# A minibinder for an archaeal carrier domain-containing protein

The target was a carrier domain-containing protein from an archaeon.

Target sequence: MTIEEKVKSIIAFLLDIEESKIKLSDNLIDTLDFDSMDIVEFMMRLEEEFNIVEEEFNIEILDLDFYRIITVKDVINYIEKNNETS

Starting binder: PSLPQLAAMFNLQATVAAYSIFKKGVVTREQLMTFLKYADILYNKYKRTGSMEARNDLREFAMSLLAIRAEPDKEKAQEKGRELAEKAKKAMQ

The two are predicted to dock like this:
């Protein structure tokens, strides 16, 4: 599965909706209505699925809060950046 | 950003900060659940009513959690976490 497919699958599971309803431009809080528990469970599942270093992931999200609200695409971009090797 | 976007940002900041200090072992799972519940209550109160008090309380709560995250003394951080959890519990009553 692609990173996008995995991320959308997790969101679909948490919200009990079809993956086809999830758009890359969707805001997690404003559009998808994540509450605080959804955000934590989403972060936990992402960390497990992609072996994300917790400290760096939390810092990156906090920095985004000052400038914009996180979308599905923002999450995918972070994971792609984290997984890049060059 | 709009007023709803600001409240969403404060809610996200509080939530991520609470999760971060939980993963560092600074606060317990019960304390984490208290923090998440309180943030959600304040955010929903602001969304329903436009309460500037709820938004200001949410901002202050997020800043308190970030301060705990930034505290280099583990014992001080744990004490601040306990105090904040008790404050949040009383505020929800």
């Amino acid at each position: 599965m692609t990173i996008e497919e995995k991320v959308k699958s997790i969101i679909a599971f948490l919200l009990d909706i079809e993956e086809s309803k999830i758009k890359l431009s969707d805001n997690l809080i404003d559009t998808l209505d994540f509450d605080s528990m959804d955000i934590v469970e989403f972060m936990m599942r992402l960390e497990e699925e992609f072996n994300i270093v917790e400290e760096e992931f939390n810092i990156e999200i906090l920095d985004l809060d000052f400038y914009r609200i996180i979308t599905v695409k923002d999450v995918i971009n972070y994971i792609e950046k984290n997984n890049e090797t060059s | 950003p709009s007023l709803p976007q600001l409240a969403a940002m404060f809610n996200l900041q509080a939530t991520v900060a609470a999760y971060s200090i939980f993963k560092k072992g600074v606060v317990t799972r019960e304390q984490l659940m208290t923090f998440l519940k309180y943030a959600d209550i304040l955010y929903n109160k602001y969304k329903r009513t436009g309460s500037m008090e709820a938004r200001n309380d949410l901002r202050e709560f997020a800043m308190s959690l970030l301060a705990i995250r930034a505290e280099p003394d583990k014992e001080k951080a744990q004490e601040k976490g306990r105090e904040l959890a008790e404050k949040a519990k009383k505020a929800m009553q």

All structures and changes in binding described here were predicted by computation, and none was measured.

## The glutamate patch

Step 1 changed the binder's lysine 23 to alanine and leucine 66 to methionine, for a predicted loss. Lys23, on helix 1, had rested against the target's Glu54, and Leu66, on helix 3, against its Leu62. The variant could not be placed reliably on the target, so the cause was unclear, and the starting design stayed.

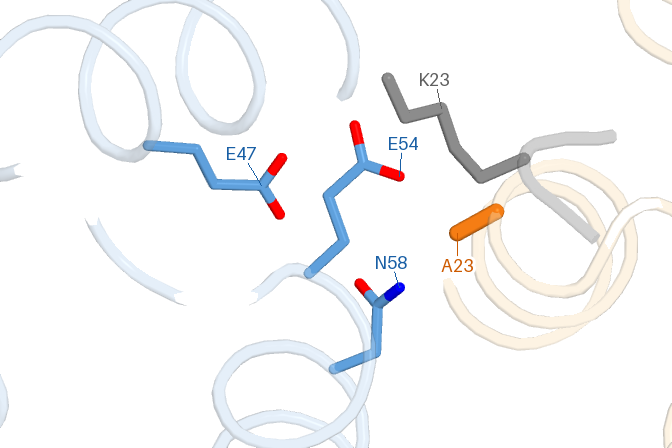
Lysine 23 to alanine near the target's Glu47, Glu54 and Asn58, with the old side chain gray, the new one orange and target residues blue, as in every close-up. Only one of the repeated predictions is pictured each time, with dashes for its possible hydrogen bonds; only those that persist from model to model count as bonds in the text.

Step 2, tyrosine 19 to arginine on helix 1, brought a large predicted gain. The tyrosine had lain against the target's Val40, Met43 and Met44 and hydrogen bonded to Glu47. Arginine kept the Val40 and Met43 contacts and formed salt bridges with Glu47 and Glu54. Its long stem and positive tip probably suited this border between nonpolar and acidic surface. This became the best design so far.

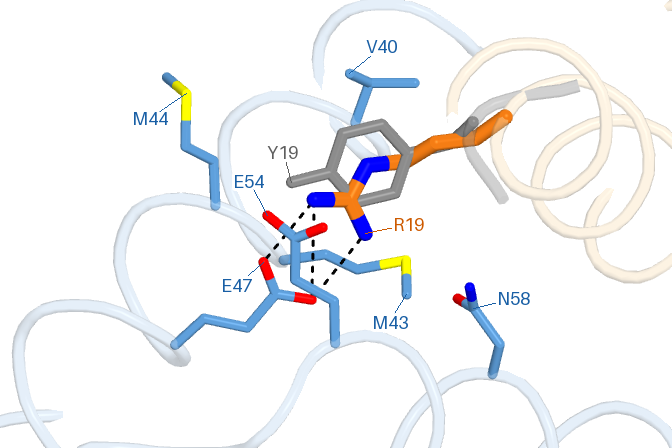
Tyrosine 19 to arginine among the target's Val40, Met43, Met44, Glu47 and Glu54.

## Along the binder's first helix

In step 3, proline 4 to arginine and alanine 8 to phenylalanine made predicted affinity much lower. Pro4 had only grazed the target's Asp30, while Ala8 had sat against its Ile29. A phenyl ring may have been too bulky there, but no dependable model of the complex emerged to show it.

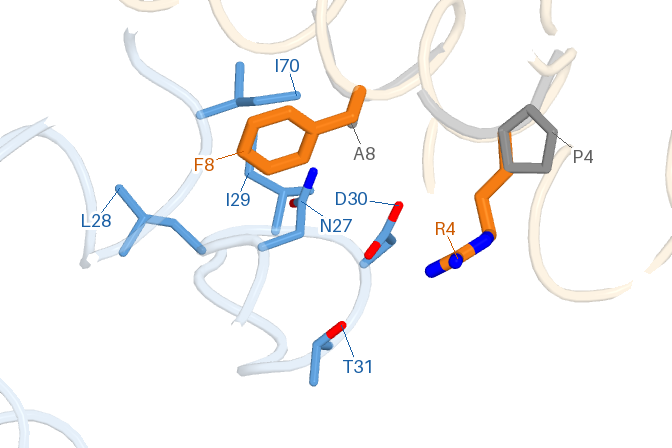
Alanine 8 to phenylalanine and proline 4 to arginine, overlaid on the earlier pose near the target's Ile29 and Asp30.

Step 4 paired leucine 6 to glycine with arginine 19 to glutamine, and the predicted loss was large. The binding pose became uncertain. Neutral glutamine could not replace the arginine's salt bridges to the target's Glu47 and Glu54. Leu6 had hardly reached the target's Tyr67, but glycine tends to destabilize helices, so either substitution could have contributed.

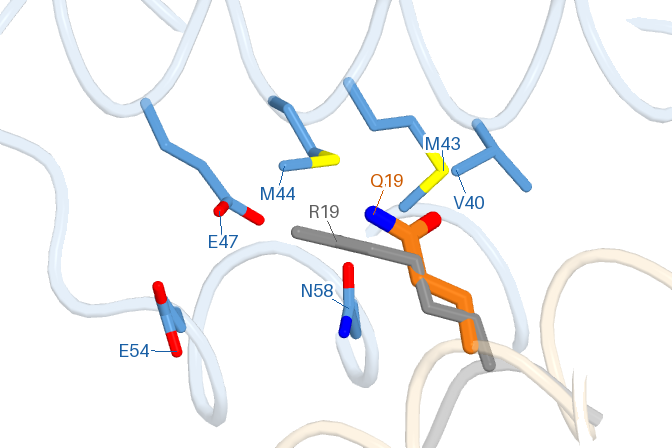
Arginine 19 to glutamine near the target's Met43, Glu47 and Glu54.

Step 5 changed phenylalanine 10 to tyrosine and asparagine 11 to methionine, and predicted affinity was higher. Asn11 had only brushed the target's Ile29, whereas the longer, flexible methionine lay across Ile29, Asp35 and Ser36. Neither residue at position 10 made lasting contact. The added packing was the likelier explanation, although the substitutions were not separated. Both were carried forward in the new best design so far.

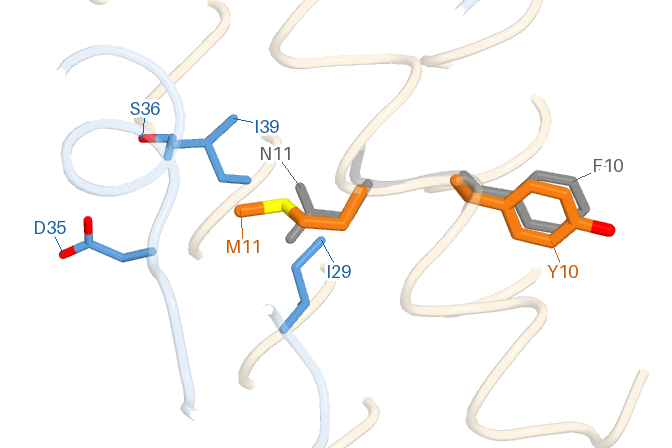
Asparagine 11 to methionine and phenylalanine 10 to tyrosine, with the target's Ile29, Asp35, Ser36 and Ile39.

Step 6, valine 16 to isoleucine with arginine 19 to tyrosine, produced a large predicted loss. Tyrosine regained its original contacts but gave up the salt bridges to the target's Glu47 and Glu54 and a hydrogen bond to Asn58. Ile16 kept the target's Met43 and Leu62, trading Asn58 and Ile61 for Ile59. Given step 2, removing the arginine probably explained much of the result.

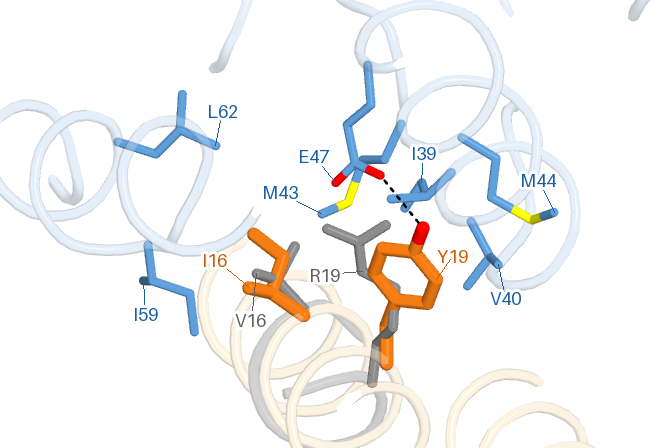
Arginine 19 to tyrosine and valine 16 to isoleucine, with the target's Met43, Glu47, Ile59 and Leu62.

## Around the target's Ser36 and Ile29

With glutamine 13 to isoleucine and aspartate 40 to arginine in step 7, predicted affinity fell sharply. Gln13 had touched the target's Leu62. Asp40, on helix 2, had hydrogen bonded to the target's Ser36, including its backbone, despite the like charge of Asp35 nearby. Arginine offered an opposite charge but may have been unable to reproduce those bonds. Without a trustworthy pose, this remained conjecture.

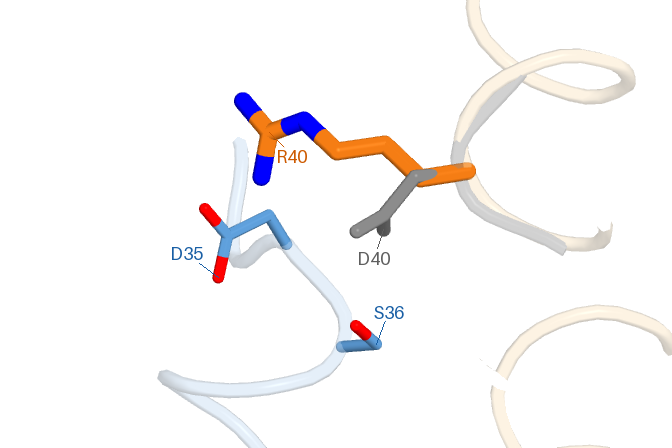
Aspartate 40 to arginine, overlaid on the earlier pose beside the target's Asp35 and Ser36.

Step 8 changed glutamine 5 to lysine and alanine 8 to leucine, at a large predicted loss. Lys5 reached the target's Tyr67, and Leu8 met its Ile29 as alanine had. However, the binder's Met11 left the target's Asp35 and Ser36, and its Leu12 left Ile61. The extra bulk may have shifted helix 1.

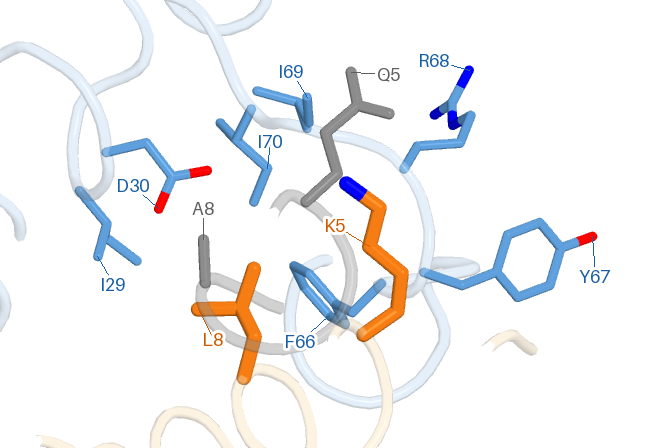
Alanine 8 to leucine and glutamine 5 to lysine near the target's Ile29, Asp30 and Tyr67.

Predicted affinity was lower after step 9, threonine 15 to alanine with lysine 24 to histidine. Ala15 still touched the target's Ser36 and Ile39, though with less side chain to fill the space. His24, shorter and mostly neutral, lost the lysine's salt bridge to the target's Glu55. Either could have accounted for the drop.

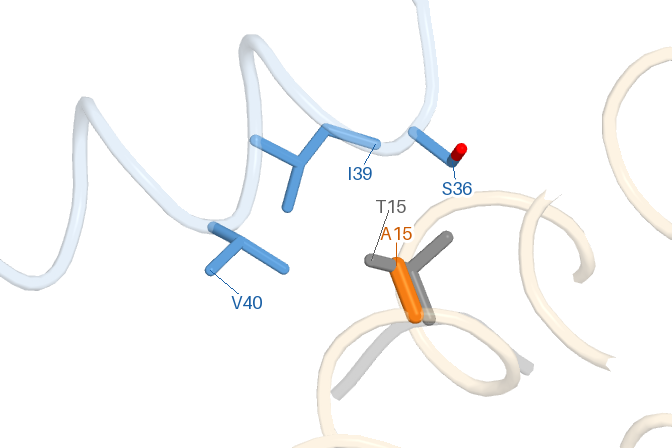
Threonine 15 to alanine beside the target's Ser36, Ile39 and Val40.

Step 10 combined glutamine 5 to histidine with alanine 8 to threonine and gave a predicted loss. Position 5 stayed at the fringe of the interface. Thr8 kept the contact with the target's Ile29 and added a hydrogen bond to Asp30, while farther along the helix Lys24 lost its salt bridge to the target's Glu55. Again, a larger residue at position 8 may have disturbed how the helix sat.

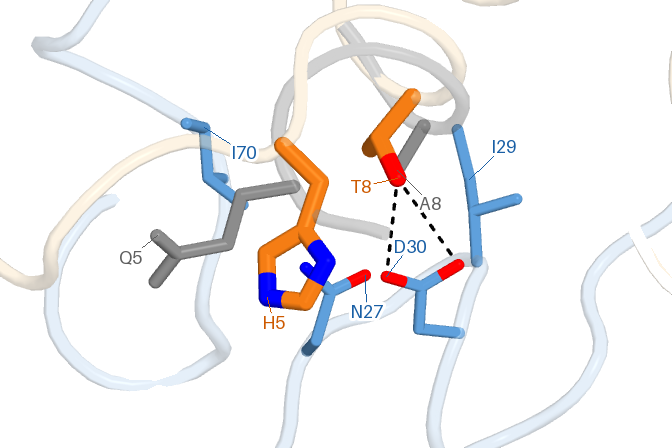
Alanine 8 to threonine and glutamine 5 to histidine, with the target's Asn27, Ile29, Asp30 and Ile70.

Step 11 made a single substitution, aspartate 40 to glutamate, and predicted affinity was much lower. Glutamate kept a hydrogen bond to the target's Ser36 but lost the one to its backbone, and now pressed against the negatively charged Asp35. Since the charge was unchanged, the short reach of aspartate appeared to be what this site needed.

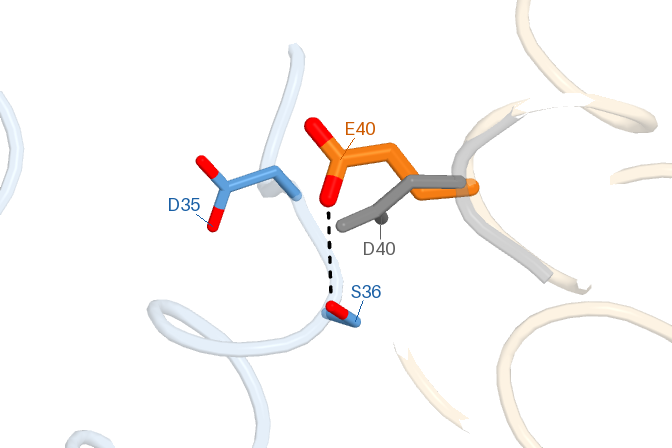
Aspartate 40 to glutamate beside the target's Asp35 and Ser36.

## The nonpolar face and its rim

Step 12, isoleucine 41 to threonine, left predicted affinity essentially unchanged. Neither side chain at this helix 2 position held a contact with the target, which probably explained the tolerance. The substitution was not kept.

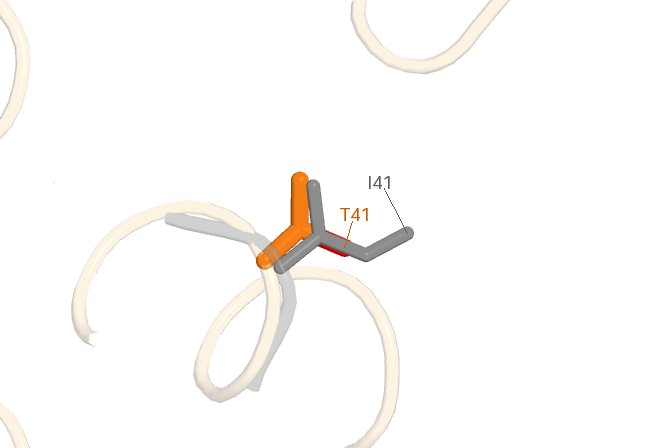
Isoleucine 41 to threonine, with no target residue near enough to draw.

Step 13 changed methionine 9 to isoleucine and lysine 24 to glutamine, with no appreciable predicted gain or loss. Ile9 stayed on the target's Tyr67 and exchanged Phe66 for Ile70. Gln24 gave up the salt bridge to the target's Glu55. Unless the substitutions offset each other, that bridge mattered little, which would point to Thr15 as the cause in step 9. The best design so far stood.

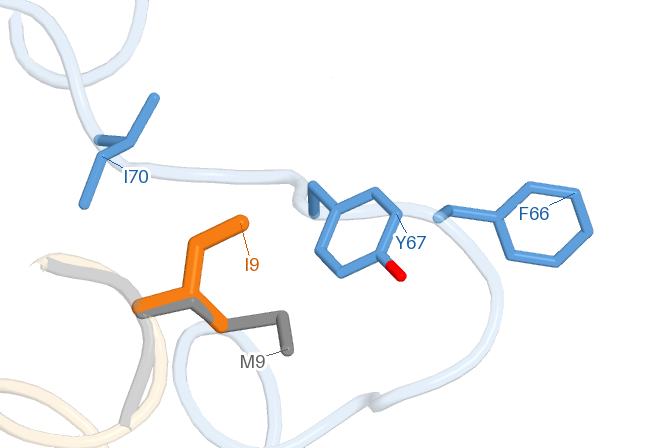
Methionine 9 to isoleucine near the target's Phe66, Tyr67 and Ile70.

In step 14, alanine 8 to lysine and leucine 12 to phenylalanine led to a large predicted loss. Lys8 left the target's Ile29 for a salt bridge with Asp30. Phe12 kept the leucine's contacts with the target's Ile29, Ile39 and Ile61 and added Ile70. Yet the binder's Met11, Gln13 and Val16 lost touch with the target's Ser36, Leu62 and Asn58, respectively, suggesting that the larger side chains had displaced the helix.

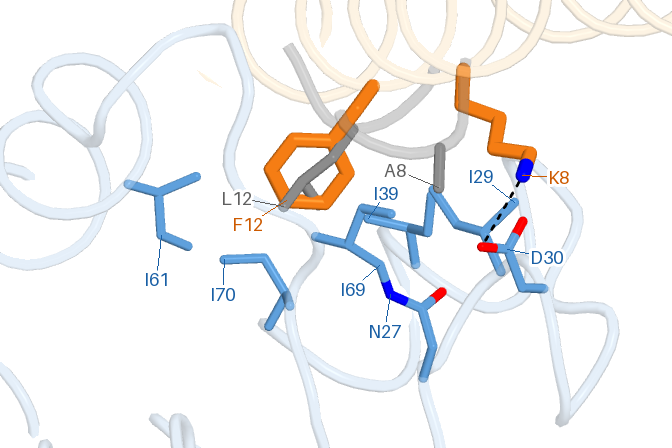
Leucine 12 to phenylalanine and alanine 8 to lysine, with the target's Ile29, Asp30, Ile39, Ile61 and Ile70.

Step 15 changed proline 4 to tyrosine and threonine 15 to glycine, and predicted affinity was far lower. Tyr4 hydrogen bonded to the target's Asp30, but Gly15 lost the threonine's packing against Ser36 and Ile39. The binder's Lys24 and Tyr43 also parted from the target's Glu55 and Ile29. Glycine may have left a gap and loosened the helix, consistent with the milder result when alanine was tried there.

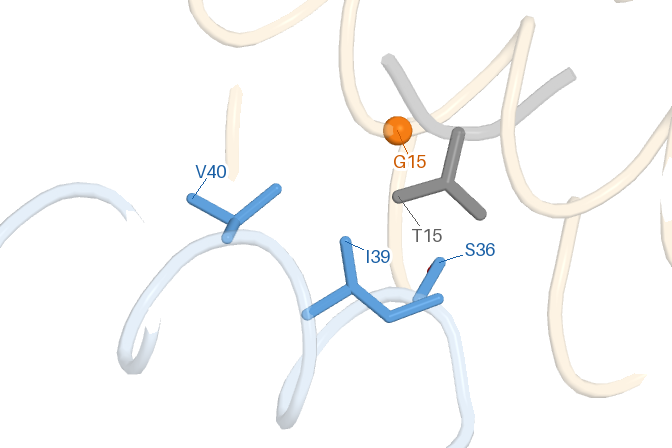
Threonine 15 to glycine near the target's Ser36, Ile39 and Val40.

Step 16, lysine 23 to arginine with arginine 55 to tyrosine, yielded a predicted gain. Arg23 lay against the target's Glu54 and formed a salt bridge with it, just as lysine had. Position 55, on helix 3, made no stable contact before or after. Nearby, the binder's Met11 picked up the target's Ile39 and its Arg19 left Val40. These small shifts did not clearly explain the result. Both substitutions were kept.

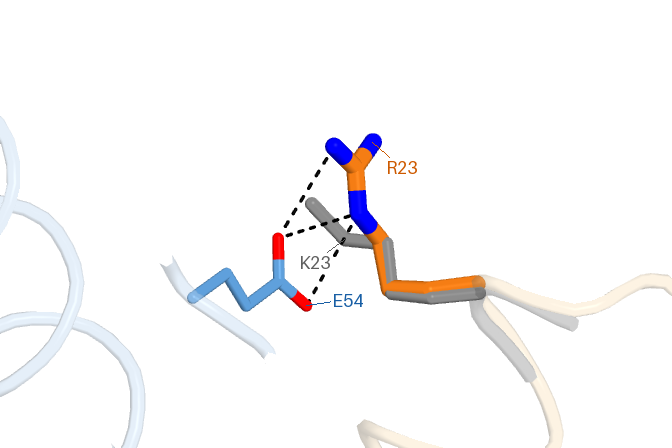
Lysine 23 to arginine beside the target's Glu54.

## The whole interface

The design from step 16 was the best overall, with a confidently modelled interface and a large predicted gain over the start. Its substitutions were Tyr10, Met11, Arg19, Arg23 and Tyr55.

Final binder: PSLPQLAAMYMLQATVAARSIFRKGVVTREQLMTFLKYADILYNKYKRTGSMEAYNDLREFAMSLLAIRAEPDKEKAQEKGRELAEKAKKAMQ

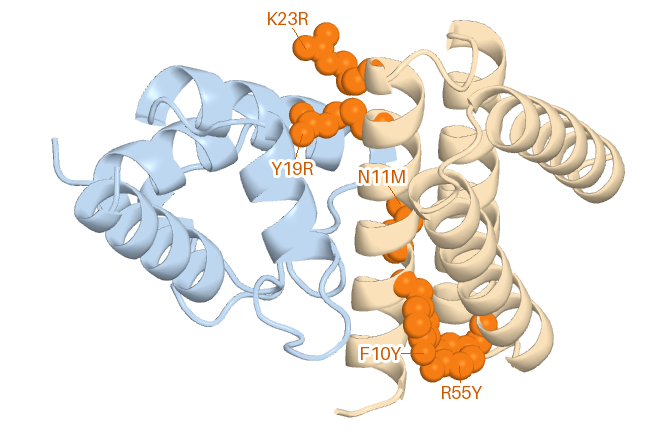
The final complex, with the target pale blue, the binder pale orange and side chains that differ from the start as orange spheres.

The predictions favored positive charge facing the target's Glu47 and Glu54. Arginine at binder position 19 had the clearest support, and position 23 suited a long basic side chain. On helix 2, they favored the short Asp40, hydrogen bonded to the target's Ser36.

The binder's Met11, Leu12, Thr15 and Val16 supplied the central packing, covering the target's Ile29, Ile39, Met43, Ile61 and Leu62 with moderately sized, largely nonpolar side chains. Alanine was favored at position 8, although every alternative came with a second substitution. Binder position 41, and probably 9 and 24, allowed more freedom.

The predictions argued against removing the charge at position 19 or lengthening Asp40 and, less directly, against adding bulk at 8 or 12, shrinking Thr15 or putting glycine in helix 1. New polar contacts to the target's Asp30 did not rescue any variant that made them.